The target is the bacterial ribosomal silencing factor RsfS.

Target sequence: MKDTLEKSRIDKSRKLAIEIAEIILSKKGEDVVLLHLHEVADFTDFFLLCSANSTTQVDALSDEIVKRLKKQGCFPHHIEGKEALSWVLIDYFDVIVHIMLPDARSLYRIEEFWGDVTREEVYGD

Starting minibinder: MSFDILSSSKSKKIALFAAMEVSDEGLITFPDDPEPVSIEELEEAIKDEEDRKLFRAYVNQALKRR

The two are predicted to dock like this:
Amino acid sequence: MKDTLEKSRIDKSRKLAIEIAEIILSKKGEDVVLLHLHEVADFTDFFLLCSANSTTQVDALSDEIVKRLKKQGCFPHHIEGKEALSWVLIDYFDVIVHIMLPDARSLYRIEEFWGDVTREEVYGD
Amino acid sequence: MSFDILSSSKSKKIALFAAMEVSDEGLITFPDDPEPVSIEELEEAIKDEEDRKLFRAYVNQALKRR
């Protein structure tokens, strides 16, 4: 019973993360990675990371995600980084989205810190 | 260290907590602050439950990575 409910909750969170990843890929975001934080932490289920090649693209990706999910009645708890656009964080509770310039992604080493969780690379068609 | 960071943005907390070092004795040090603080003291200063979950996850991971 408990394992079935936990698996169902994680599957729902994963579906949301994959939907966001598809939006990112449709707008040419790169290097889309899903980290399974639920394996070791309880503050969120997934980190979803991507690279954008300019601050303009960071802004456009973040706006598109929020806009498309809003149409489905899905709203973020919190958005950060819109002032500098080197690292935008969008907190959807069970999924935390990181949209980063490549230099910021290398500097903060989020993927290295969580290197022992399951990592999925998400590819476009 | 001022606890002002504990009222800051989530990305700043993530960056800060990823940089902390945790000893076997349960003492935390930050790169730019030589004075250690206990896990219990810092956790008590964090009033938000979700921020406490974030902090604990980072402490546990830091201990594992040692």

None of these binders has been made or tested, so every structure and outcome is computed rather than measured.

## Variant 1: Ala57Met

Once Ala57Met is made, the predicted interaction with the target is severely undermined. In the starting design, our first baseline, Ala57 on binder helix 3 rests against the target's Ala41 and Phe43. With methionine, no reliable binding arrangement emerges, which suggests there is little room here.

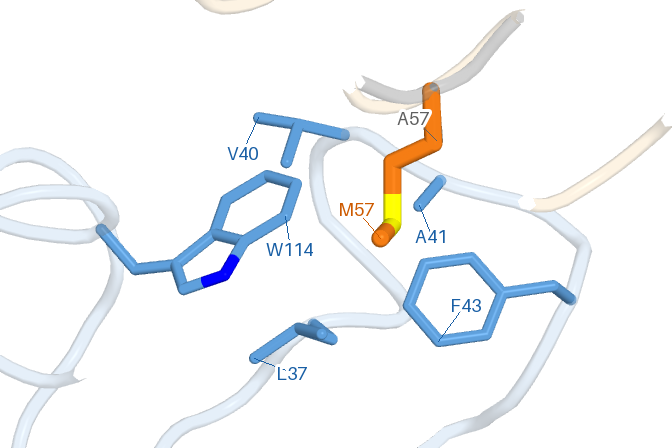
Ala57Met overlaid on the baseline pose, with the old side chain gray, the new one orange, and target residues, including Ala41 and Phe43, blue. Only one of the repeated predictions is pictured each time, with dashes for its possible hydrogen bonds; the text goes by what most predictions agree on, which may be fewer bonds.

## Variant 2: Ala62Lys

Variant Ala62Lys, modelled against the target: essentially no change in affinity. Ala62 on helix 3 only grazes target Phe113, whereas lysine lies against it. However, binder Ala18 and Arg65 lose that ring and Tyr58 loses target Phe43, so gains and losses may cancel. We keep alanine.

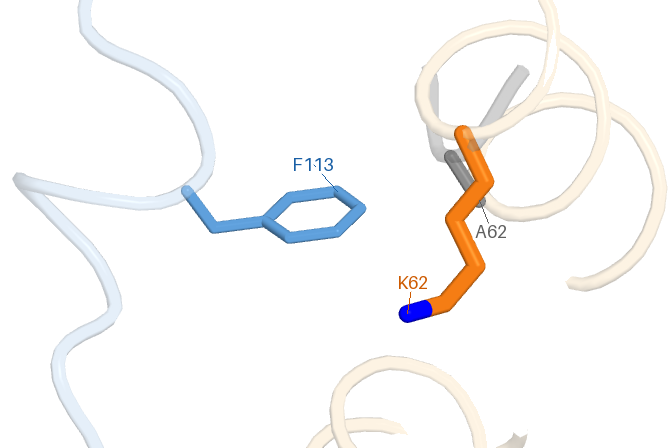
Ala62Lys beside target Phe113.

## Variant 3: Gln61Leu

What Gln61Leu produces is much weaker predicted binding. Gln61 on helix 3 touches the target's Phe113 and Trp114 and hydrogen-bonds to the Phe113 backbone and Asp116. Leucine is similar in size, but its side chain cannot hydrogen-bond, which may be why the complex becomes uncertain.

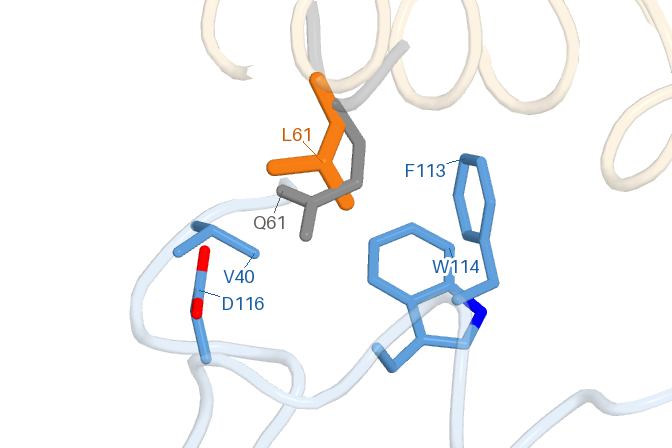
Gln61Leu with target Val40, Phe113, Trp114 and Asp116.

## Variant 4: Tyr58Lys

Let's talk about Tyr58Lys. It is predicted to hurt binding badly. Tyr58 on helix 3 sits among the target's Phe43, Phe113 and Trp114, and hydrogen-bonds to the tryptophan. The lysine variant cannot be placed reliably, plausibly because a flexible, charged chain suits this aromatic patch poorly.

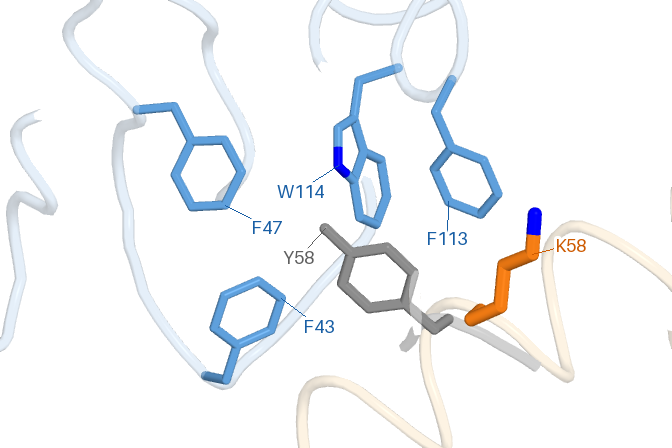
Tyr58Lys overlaid on the baseline pose, with target Phe43, Phe47, Phe113 and Trp114.

## Variant 5: Gln61Leu/Arg65Leu

Gln61Leu/Arg65Leu is expected to impair binding greatly. Both original helix 3 residues contact target Phe113, and the variant has no dependable bound structure. Gln61Leu alone already does comparable damage, so we learn only that Arg65Leu does not rescue it.

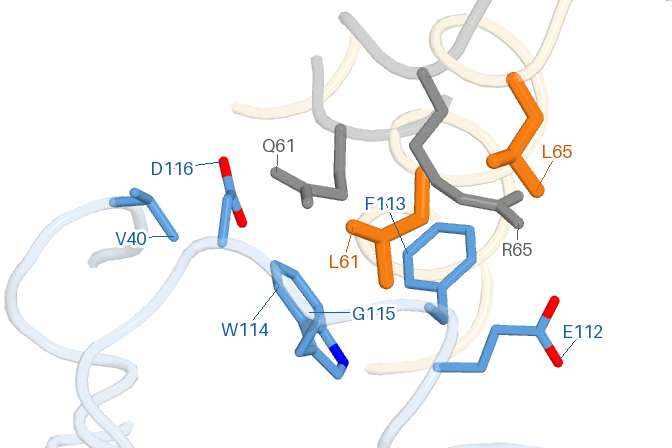
Gln61Leu/Arg65Leu overlaid on the baseline pose, near target Glu112, Phe113, Trp114 and Asp116.

## Variant 6: Tyr58Phe/Gln61Lys

Once Tyr58Phe/Gln61Lys is made, the modelled interaction is weakened. Phe58 keeps the aromatic contacts but lacks the hydrogen bond to target Trp114. Lys61 still bonds to the target's Phe113 backbone but merely touches Asp116, which also loses its salt bridge to binder Lys64. We cannot assign the loss to either substitution alone.

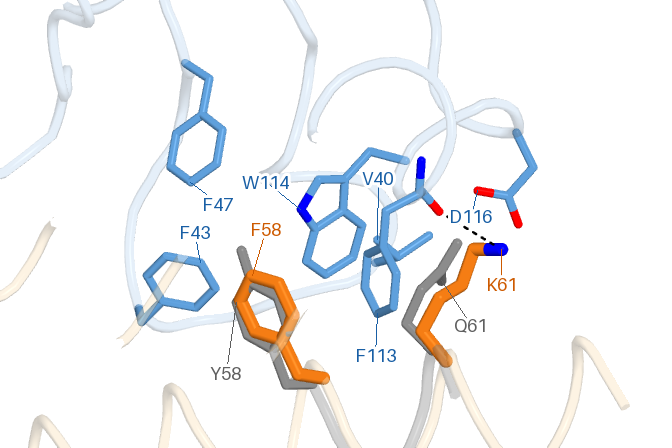
Tyr58Phe/Gln61Lys with target Phe43, Phe113, Trp114 and Asp116.

## Variant 7: Lys64Phe

Variant Lys64Phe, set against the baseline: about the same computed affinity. On helix 3, a salt bridge to target Asp116 gives way to simple packing. Binder Gln61 also loses its hydrogen bond to Asp116, and Tyr58 its contact with target Phe43. Polar bonds to Asp116 therefore seem replaceable. The baseline stands.

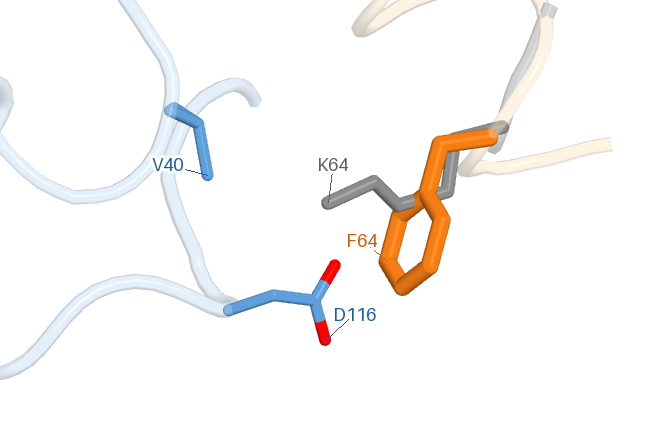
Lys64Phe with target Val40 and Asp116.

## Variant 8: Lys53Glu

What Lys53Glu produces is weaker predicted binding. Lys53 on helix 3 lies along the target's Asp42 and Phe43, while glutamate retains only Phe43. Binder Glu50 also ends up near the like-charged target Asp91. A likely explanation is that this acidic surface repels added negative charge.

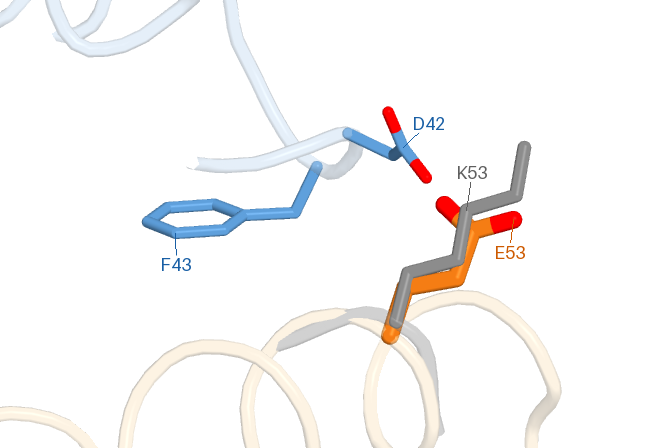
Lys53Glu beside target Asp42 and Phe43.

## Variant 9: Ala57Tyr

Now consider Ala57Tyr. In the prediction, it hurts binding severely. Alanine's methyl group fits against target Ala41 and Phe43, whereas tyrosine yields no trustworthy complex. A flexible chain and an aromatic ring fare alike here, pointing to size as the problem.

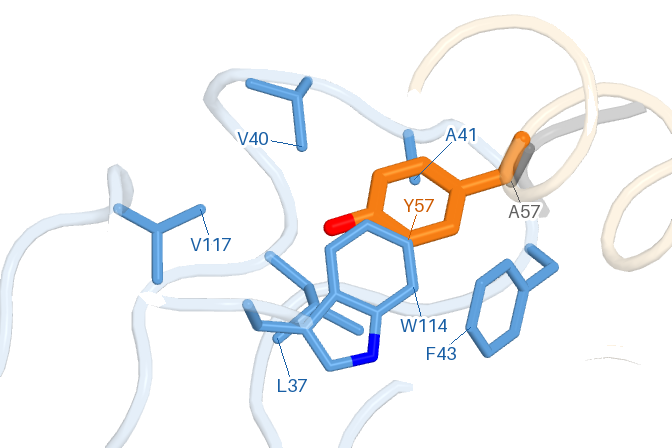
Ala57Tyr overlaid on the baseline pose, near target Val40, Ala41, Phe43 and Trp114.

## Variant 10: Glu21Gln/Gln61Phe

Glu21Gln/Gln61Phe is expected to impair binding sharply, and leaves the binder's placement uncertain. Glu21 on strand 1 has no consistent target contact, while phenylalanine removes the hydrogen-bonding amide of Gln61. Position 61 is the likelier cause, though this pair cannot establish that.

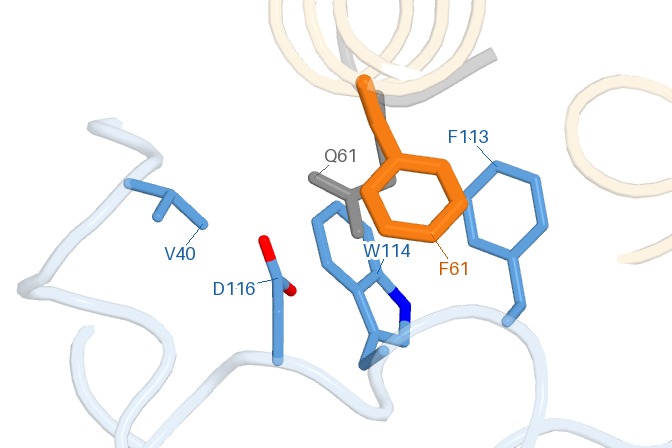
Gln61Phe overlaid on the baseline pose, with target Val40, Phe113, Trp114 and Asp116.

## Variant 11: Glu50Arg

Once Glu50Arg is made, the predicted interaction is strengthened. Glu50 on helix 3 only brushes target Phe43. Arginine forms a salt bridge with target Asp91, hydrogen-bonds to the backbones of Phe43 and Phe93, and leans on Phe93. Its long, positive side chain apparently more than repays two losses: binder Lys10's bridge to Asp91 and Tyr58's contact with Phe43. This variant replaces the starting design as the baseline.

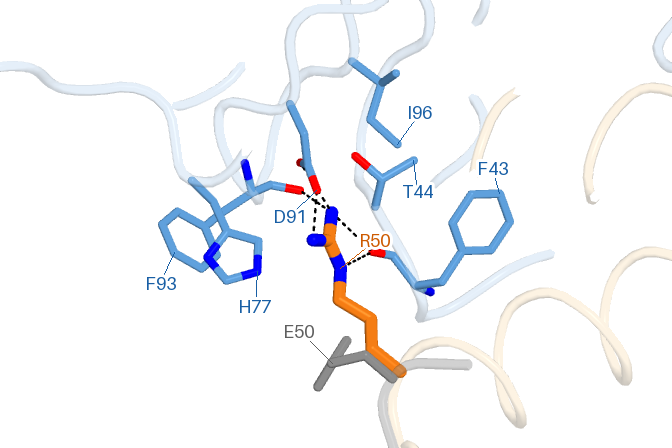
Glu50Arg with target Phe43, Asp91 and Phe93.

## Variant 12: Lys10Gln

Variant Lys10Gln, modelled against the target: no appreciable change in affinity. This helix 1 position keeps its backbone hydrogen bond to target Glu80 and its contact with Leu89. Glutamine also touches target His78 and hydrogen-bonds to Asp91, but binder Ser9 loses its bond to Glu80, perhaps evening the trade. We keep lysine.

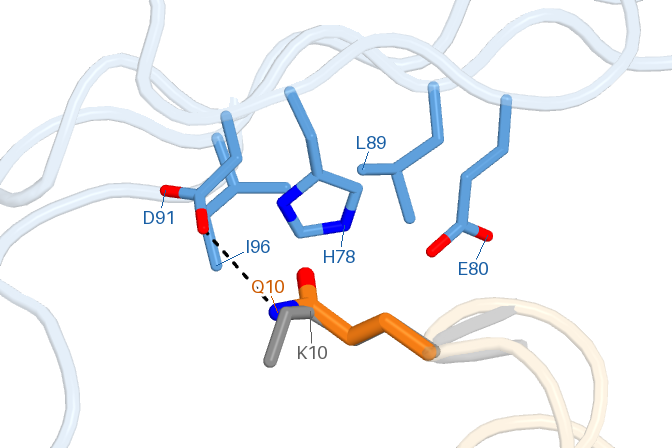
Lys10Gln with target His78, Glu80, Leu89 and Asp91.

## Variant 13: Ser8Lys

What Ser8Lys produces is practically unaltered predicted binding. Neither side chain at this loop position engages the target consistently. Binder Ala62 settles against target Phe113 without evident benefit, and the baseline stays.

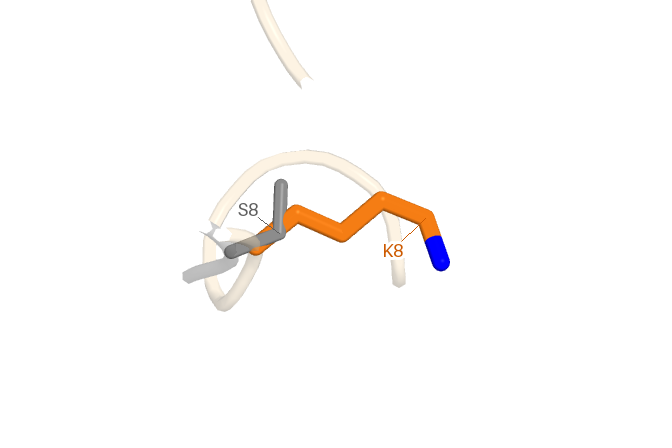
Ser8Lys, with no target residue near enough to draw.

## Variant 14: Gln61Phe

Let's take Gln61Phe alone. It is predicted to hurt binding greatly. The ring touches target Phe113 and Asp116, but glutamine's hydrogen bonds and its contact with Trp114 vanish, and binder Arg65 loses Phe113. Among the replacements at position 61, only lysine, tried alongside Tyr58Phe, keeps the bond to the Phe113 backbone. That variant suffers least, suggesting this bond matters.

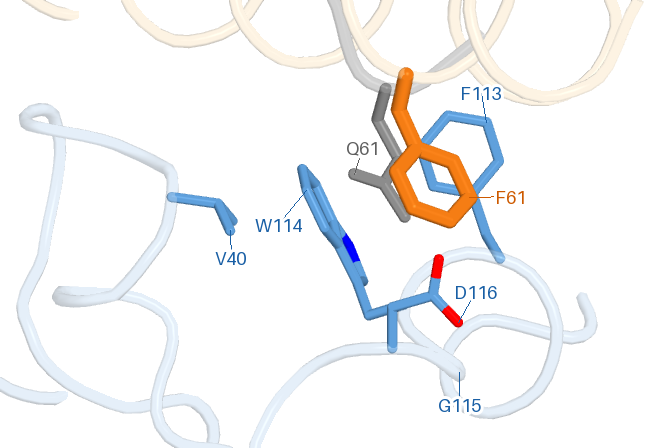
Gln61Phe near target Phe113, Trp114 and Asp116.

## Variant 15: Ser11Met

Ser11Met is expected to improve binding. Ser11 on helix 1 touches target Trp87 and hydrogen-bonds to Glu80 through both backbone and side chain. Methionine keeps the backbone bond and spreads across target Glu80, Gly81, Trp87 and Leu89, while binder Ala62 gains contact with target Phe113. Broader packing seems to outweigh the lost hydroxyl, and Met11 joins the baseline.

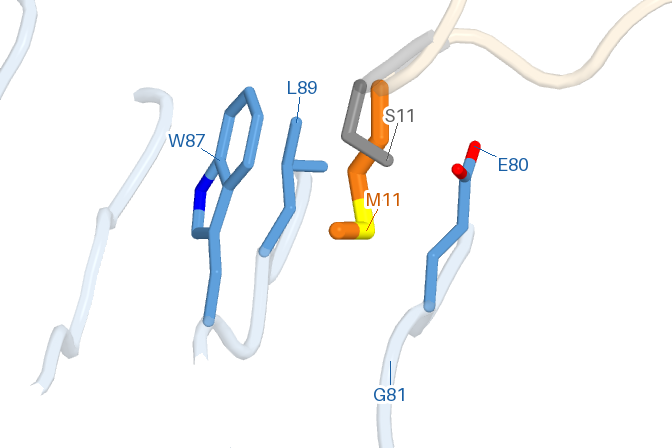
Ser11Met with target Glu80, Gly81, Trp87 and Leu89.

## Variant 16: Phe17Tyr/Ala18Gln

Once Phe17Tyr/Ala18Gln is made on helix 1, the computed interaction is strengthened. Either ring at position 17 only skims target Phe113. Gln18 keeps alanine's contact with Phe113, reaches target Ile110 and hydrogen-bonds to the Tyr108 backbone. Binder Lys10 regains its salt bridge to target Asp91, while Ala62 loses Phe113. The contacts point toward Gln18, but neither substitution is tried alone. Both are carried forward.

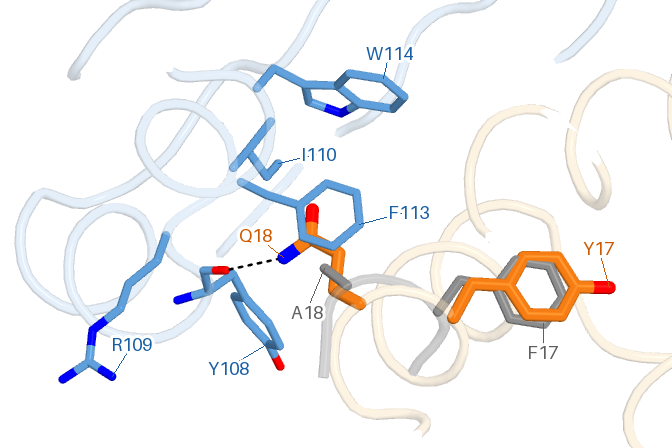
Phe17Tyr/Ala18Gln with target Tyr108, Ile110 and Phe113.

## What RsfS wants from a binder

The best design overall is Ser11Met/Phe17Tyr/Ala18Gln/Glu50Arg. Its interface is modelled with confidence, and its predicted binding is far better than that of the starting design.

Final sequence: MSFDILSSSKMKKIALYQAMEVSDEGLITFPDDPEPVSIEELEEAIKDERDRKLFRAYVNQALKRR

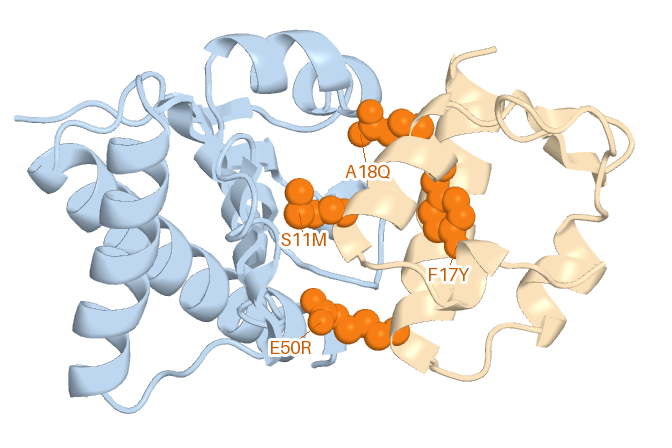
The whole final complex, with the target pale blue, the binder pale orange, and side chains that differ from the start as orange spheres.

On binder helix 3, the predictions favor a small residue at 57, against target Ala41 and Phe43, and an aromatic one at 58, among Phe43, Phe113 and Trp114. At 61 they favor glutamine, which can hydrogen-bond to the target's Phe113 backbone. Arginine at 50 and lysine at 53 complement the target's acidic Asp91 and Asp42.

On helix 1, they favor methionine at 11, covering target Trp87 and Leu89 while the binder backbone bonds to Glu80. They also favor the Tyr17/Gln18 pair, whose glutamine reaches the target's Tyr108 backbone. The substitutions tried at binder positions 8, 10, 62 and 64 make little difference.

The choices to avoid, according to the predictions, are bulk at 57, lysine in place of the ring at 58, hydrophobic side chains at 61, and negative charge at 50 or 53.